# Reshaping a minibinder for a DUF4168 protein

The target is a DUF4168 domain-containing protein from Cytophagia, and the sequence used may be just one domain of it. Its site is a largely helical surface where hydrophobic side chains lie among charged ones.

Target sequence: MMKNLTKAVLVCLMVTLTSTAVRAQGITDQDMKDYAIIMLAQKAITDKISPYVNDLIEKQDGIDGNRYAELDAAAKGDINKLPADATDFEKQFYGIVQKRVKDRTDAAGVVVNSLAKYSLGASAYNAVKKAYASGGDTKAKIDAMMAELVTEKP

The starting binder had 67 residues, with two helices joined by a loop.

Starting sequence: QEIIDDEDDEVEFYEEIFFKMLDALYPKIEAYSKNGYSKELKEAFDEFADRAVDLYIKKKEAEEENN

Here is the predicted structure of the unmutated complex.
Amino acid sequence: MMKNLTKAVLVCLMVTLTSTAVRAQGITDQDMKDYAIIMLAQKAITDKISPYVNDLIEKQDGIDGNRYAELDAAAKGDINKLPADATDFEKQFYGIVQKRVKDRTDAAGVVVNSLAKYSLGASAYNAVKKAYASGGDTKAKIDAMMAELVTEKP
Amino acid sequence: QEIIDDEDDEVEFYEEIFFKMLDALYPKIEAYSKNGYSKELKEAFDEFADRAVDLYIKKKEAEEENN
């Protein structure tokens, strides 16, 4: 299966770790590379959402991008907060688009869960994610790995 | 916590097709580790993303149809 990297790291760490406090020292360069790869896979899904929504709006008679933006600025995803001047059609369309966005966002979440569990593992993934959110060296290294992975080289 | 190590998503998303797509993706990642960026890796991420979304939506539609 596809667990070689995770198994080796987890076994070594599980043998040596008994404390709740000290996983930060167990974050390896391979864990950070695996995290960077997972983030790029998530980004590949989520970056397609806006173009998809723009295409849905473009193909729909009776509403344009400016009007949809007005609806979304007021509602921010909550159909109950649509402006009072929203028509029944506009409410239905906004609801359909928001559901399709949610489905694709949920798909990205499932992909992340699956990749994390079958690579570095859920525990290491959560540790790296927390360290990334805190910034510092871990964030800088992961950002550099992601940039390197997407940069075309001569 | 972001990753929940429980029952819900793994069984449904571990269909043979999804695992075949993952198996295709990881060798290209390893090739990148040795040789640097490749157009093939970027294309593999894009293809994986499209197929993963399609698989998930089909799974959701099948679940809704059984209700």

Every structure and binding effect described here was predicted by computation, not measured. Each step made substitutions in the running best, initially the starting binder, and was compared with it.

## Step 1

The binder changed from L to F at position 25 and K to L at position 60. L25, in the first helix, had no stable target contact. K60, in the second, formed a salt bridge with target D103 but lay near the like-charged target K99.

Predicted binding was greatly improved, and both substitutions were carried forward. L60 rested against D103, F25 made no stable contact, and the pose shifted, bringing binder Y26 against target Y118. Relief of repulsion from K99 may have helped, though neither substitution was tested alone.

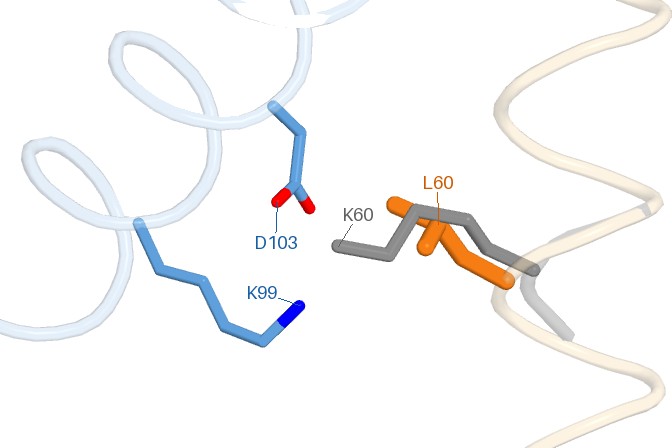
K to L at position 60 near target K99 and D103, with the old side chain gray, the new one orange and target residues blue. Dashes in these pictures mark polar contacts in a single prediction; the discussion ignores those that don't recur across predictions.

## Step 2

The substitution was Y to F at position 56, where the second-helix tyrosine lay against target D106, A107 and V110.

The variant was far less likely to bind, by the model, and was discarded. It could not be placed reliably on the target. Only a hydroxyl had been removed, suggesting that this group suits the partly polar patch, although no hydrogen bond was identified for it.

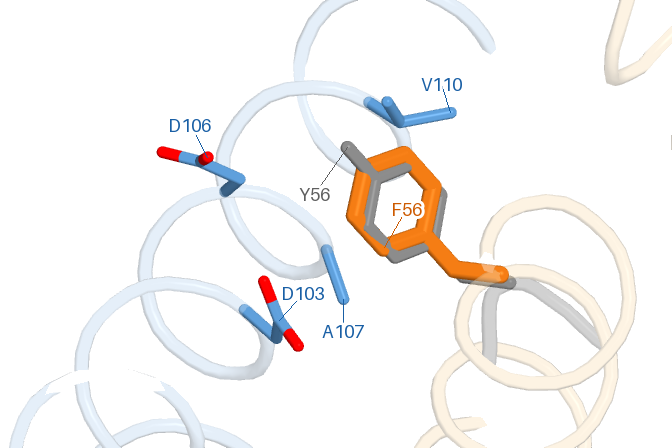
Y to F at position 56, laid onto the earlier pose, with target D103, D106, A107 and V110.

## Step 3

Next came Y to V at position 26. The tyrosine hydrogen-bonded to target D34 and touched I37, L115, Y118 and S119.

This was predicted to weaken binding sharply and was not kept. V26 had no lasting contact, and binder D23 lost its hydrogen bond to target Y118. Valine was probably too short to span these target helices.

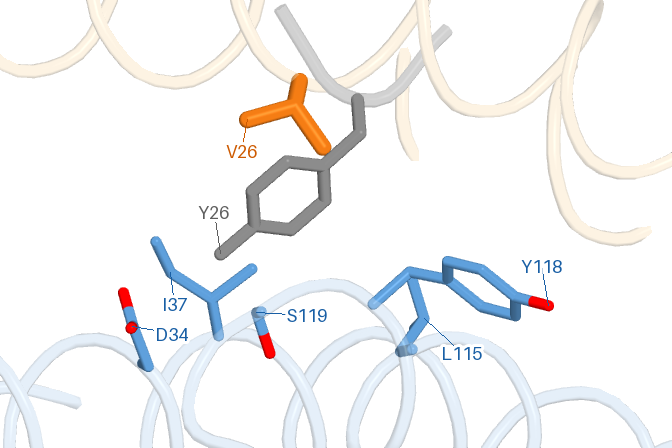
Y to V at position 26, with target D34, I37, L115, Y118 and S119.

## Step 4

The second helix took A to V at position 52, where alanine only grazed target V111.

The variant came out far behind in the prediction and was dropped. V52 pressed against V111, but the pose shifted and binder V53 lost target I45. Despite new contacts at binder I3, the extra bulk may have wedged the helix out of place.

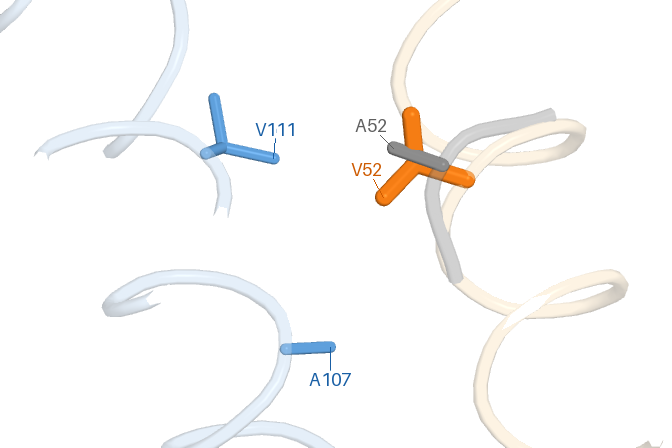
A to V at position 52, with target A107 and V111.

## Step 5

This step paired I to K at position 29 with Y to W at position 56. I29 touched target I37, and Y56 covered target D106, A107 and V110.

Predicted binding was greatly reduced, so neither stayed. The model found no dependable arrangement of the complex. A charge beside hydrophobic I37, an oversized ring at position 56, or both could have been responsible.

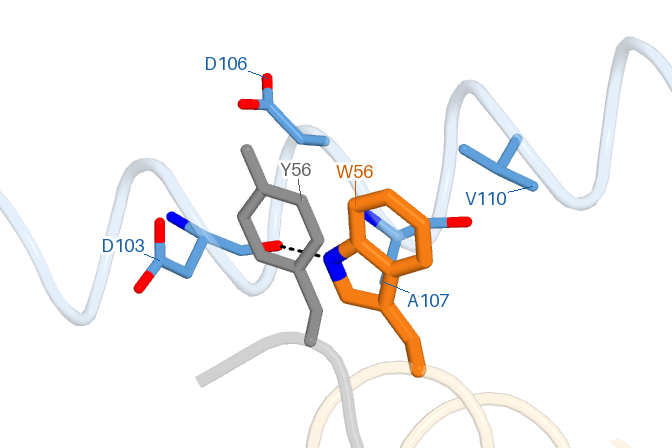
Y to W at position 56, with target D103, D106, A107 and V110.

## Step 6

The substitutions were L to M at position 22, V to Y at position 53 and I to E at position 57. L22 contacted target L115 and Y118, V53 target I45, and I57 target D103.

The set was predicted to weaken binding severely and was rejected. With no trustworthy pose, the cause remained uncertain. Tyrosine might have crowded I45, or glutamate repelled D103.

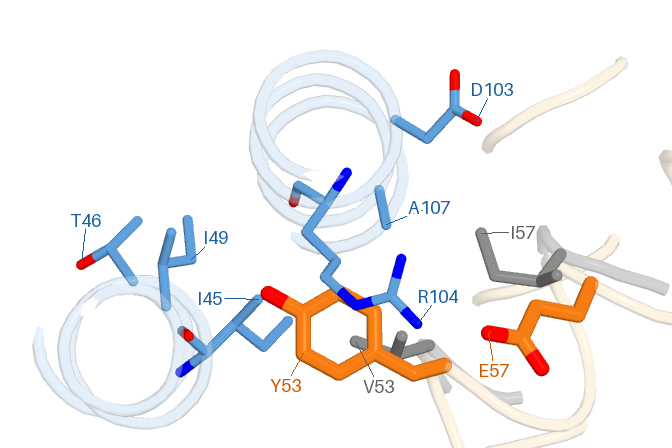
V to Y at position 53 and I to E at position 57, laid onto the earlier pose, with target I45, T46, I49, D103, R104 and A107.

## Step 7

The binder received V to N at position 11 and D to E at position 46. V11 had no regular target partner, while D46 formed a salt bridge with target K48.

The pair came out behind in the prediction and was set aside. N11 found no partner either, E46 only brushed target A44 and K48, and binder Y26 lost target Y118. The longer acid may have been poorly placed for the bridge, though N11 could also have mattered.

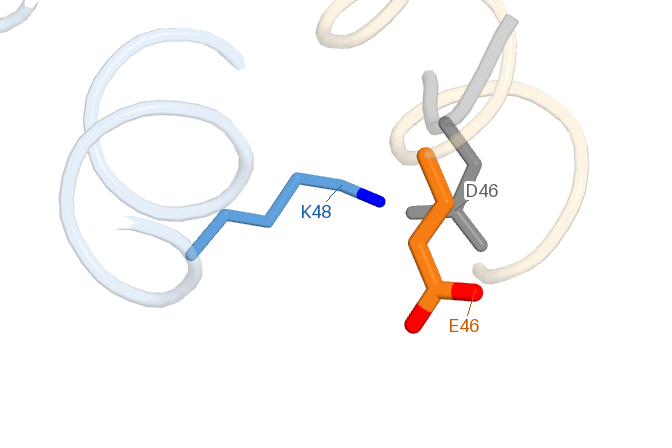
D to E at position 46, with target K48.

## Step 8

This step combined G to E at position 36, F to Y at position 45 and V to L at position 53. G36, in the connecting loop, skimmed target K153. F45 sat against target I37, L40 and A41, and V53 against target I45.

By the model, this variant was much less likely to bind, and it went no further. Its placement was unreliable. A hydroxyl in a hydrophobic patch, a longer side chain at position 53 and the loss of a flexible glycine were all possible causes.

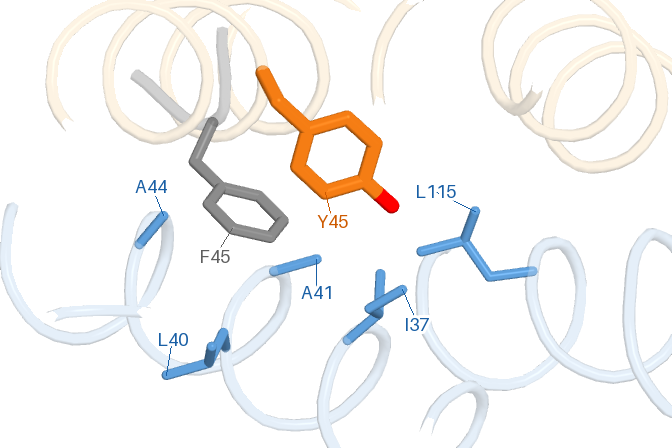
F to Y at position 45, laid onto the earlier pose, with target I37, L40, A41, A44 and L115.

## Step 9

The only substitution was F to L at position 45, replacing the ring that touched target I37, L40 and A41.

Predicted binding was improved, making this the running best. L45 kept L40 and A41 but gave up I37. On the first helix, binder E15 gained a salt bridge with target K117, which binder F19 now touched too. The smaller hydrophobic side chain may have let both helices settle more comfortably.

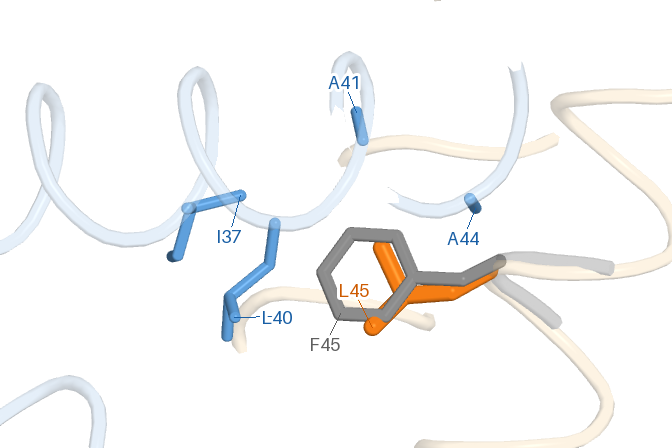
F to L at position 45, with target I37, L40, A41 and A44.

## Step 10

The first helix took F to H at position 18, Y to F at position 26 and N to D at position 35. F18 contacted target V111 and S114, and N35 grazed target K153. Y26 hydrogen-bonded to target D34 and touched I37, L115, Y118 and S119.

Together they were predicted to weaken binding and were discarded. H18 and D35 held no stable contacts, F26 lost D34 and Y118, and binder E15 lost its bridge to target K117. Polar histidine may have suited V111 poorly, but its effect could not be separated from the others.

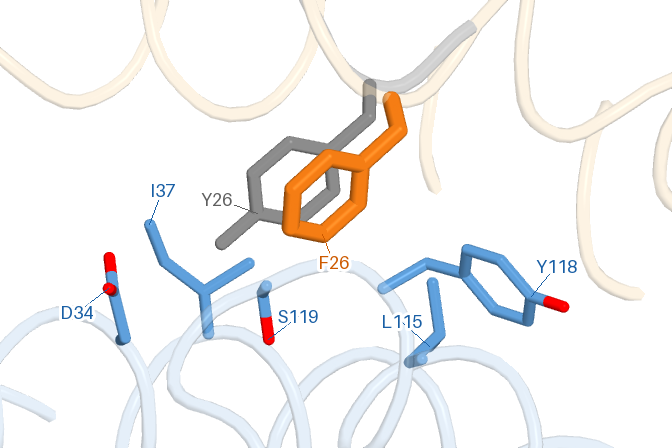
Y to F at position 26, with target D34, I37, L115, Y118 and S119.

## Step 11

The substitutions were Q to M at position 1, A to N at position 52 and E to D at position 64. Q1 brushed target N113 and K129, A52 grazed target V111, and E64 formed a salt bridge with target K99.

Predicted binding fell steeply, and none was retained. M1 and D64 had no lasting partners, while N52 pressed on V111. Crowding at position 52 would agree with step 4, although the lost bridge may also have counted.

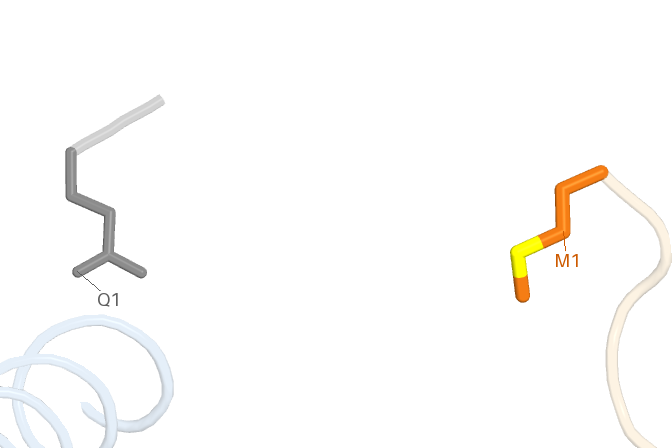
Q to M at position 1, with the old binder laid onto the new pose and no target residue close enough to draw.

## Step 12

Here Y to W at position 37 accompanied L to F at position 45. Y37, in the loop, made a backbone hydrogen bond with target E148 and lay along L149 through E152. L45 touched target L40 and A41.

The variant came out far behind in the prediction and was dropped. W37 had no stable contact. F45 regained target I37, but binder E15 and F19 lost target K117. Undoing step 9 probably explained part of the decline, with the loop's lost contacts adding to it.

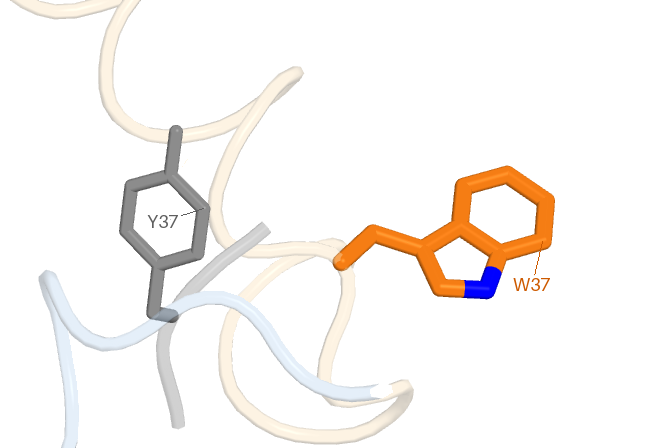
Y to W at position 37, with the old binder laid onto the new pose and no target residue close enough to draw.

## Step 13

This step made E to L at position 2, F to I at position 18 and L to I at position 60. E2 had no consistent target contact, F18 touched target V111 and S114, and L60 touched target D103.

The model rated the variant less likely to bind, so it was not kept. L2 remained unengaged and I60 kept D103, but I18 reached only S114. As in step 10, losing the phenylalanine's contact with V111 was a plausible cost.

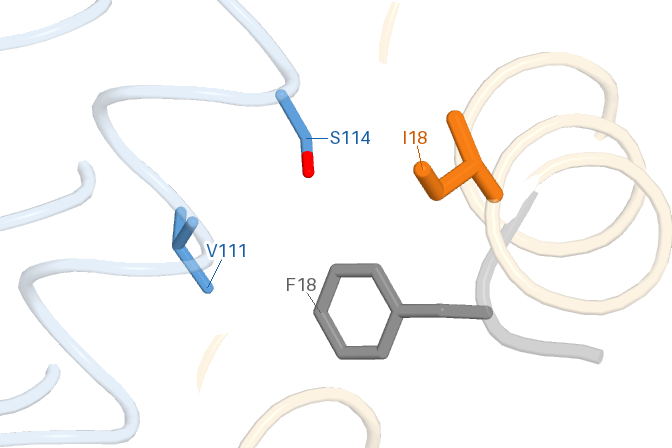
F to I at position 18, with target V111 and S114.

## Step 14

The binder changed from I to V at position 29 and Y to N at position 56. I29 now only skimmed target I37, while Y56 covered target D106, A107 and V110.

Predicted binding was strongly reduced, and both were rejected. V29 met I37, but N56 retained only A107, and binder E15 and F19 lost target K117. A small polar side chain probably could not replace the ring's broad surface.

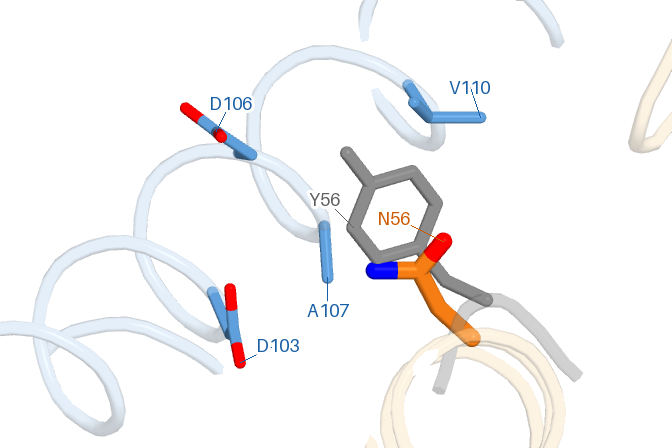
Y to N at position 56, with target D103, D106, A107 and V110.

## Step 15

Next were I to V at position 4 and F to Y at position 48. I4, in the N-terminal tail, brushed target K117, and F48 contacted target A41, V111 and L115.

Predicted binding was essentially unchanged, and the running best stood. V4 made a backbone hydrogen bond to K117, while Y48 kept V111 and L115 but lost A41. Preserving the ring may have preserved the contacts that mattered.

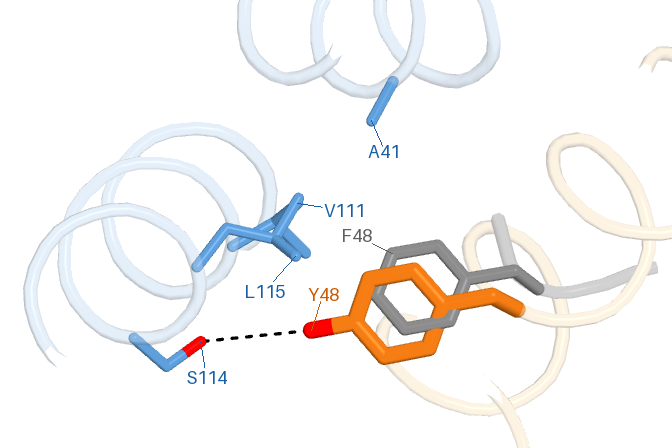
F to Y at position 48, with target A41, V111, S114 and L115.

## Step 16

This step joined L to K at position 22 with Y to F at position 56. L22 lay against target S114, L115 and Y118, and Y56 against target D106, A107 and V110.

The pair was predicted to weaken binding greatly and was discarded. In a shifted pose, K22 had no stable contact, while F56 kept the tyrosine's partners and added target D103. Lysine likely suited the hydrophobic patch poorly. F56 had also fared badly alone, for reasons these contacts did not explain.

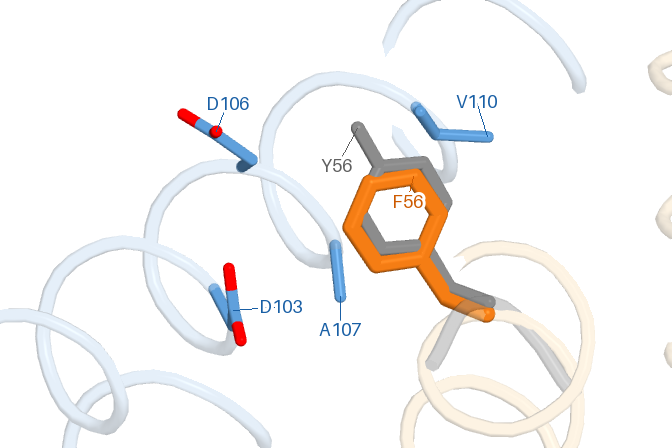
Y to F at position 56, with target D103, D106, A107 and V110.

## Step 17

The substitutions were F to Q at position 19, S to P at position 38 and E to Q at position 63. F19 touched target S114, K117 and Y118. S38 and E63, near opposite ends of the second helix, had no stable target contacts.

The variant came out ahead in the prediction and became the running best. P38 nestled against target V150, T151 and E152, and binder K39 also reached E152. Q19 merely grazed Y118, Q63 stayed unengaged, and binder Y26 lost its hydrogen bond to target D34. Proline suits the start of a helix and added contact there, but its contribution was not isolated.

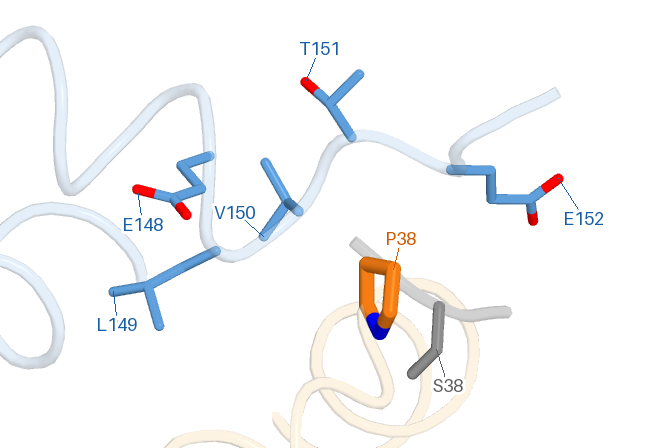
S to P at position 38, with target E148 through E152.

## Step 18

The binder took E to L at position 2, A to S at position 24 and V to I at position 53. E2 brushed target N126 and K129, A24 had no lasting contact, and V53 touched target I45.

The prediction came out about level, so these were not adopted. L2 and S24 had no stable partners. I53 kept I45 and added target K48, while binder I57 lost target D103, perhaps an even trade.

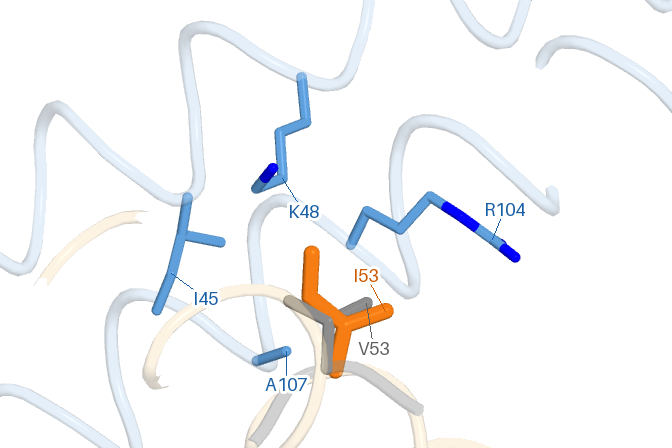
V to I at position 53, with target I45, K48, R104 and A107.

## What the target wants

The best design came from step 17 and carried the substitutions of steps 1, 9 and 17. Its predicted binding was far better than the starting binder's, with a confidently modelled interface.

Final sequence: QEIIDDEDDEVEFYEEIFQKMLDAFYPKIEAYSKNGYPKELKEALDEFADRAVDLYIKKLEAQEENN

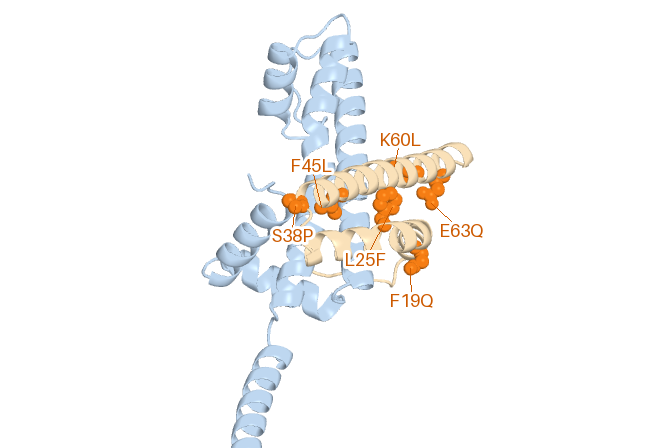
The final complex, with the target pale blue, the binder pale orange and side chains that differ from the start as orange spheres.

The predictions favor hydrophobic binder side chains around target V111 and L115: F18, L22, Y26 and phenylalanine or tyrosine at position 48. Along the second helix, they favor leucine at position 45 against target L40 and A41, alanine at 52, valine or isoleucine at 53 against target I45, and tyrosine at 56 over target D106, A107 and V110.

At the edges, the favored design placed P38 against the target's C-terminal stretch and uncharged L60 beside target D103, though both arrived with other substitutions. Binder D6 and E15 paired with target K117, D50 with target K48, and E64 with target K99.

The predictions argue most directly against enlarging A52, shrinking Y26 or replacing Y56. Less certainly, they disfavor replacing F18 or Y37 and putting lysine against the hydrophobic patches.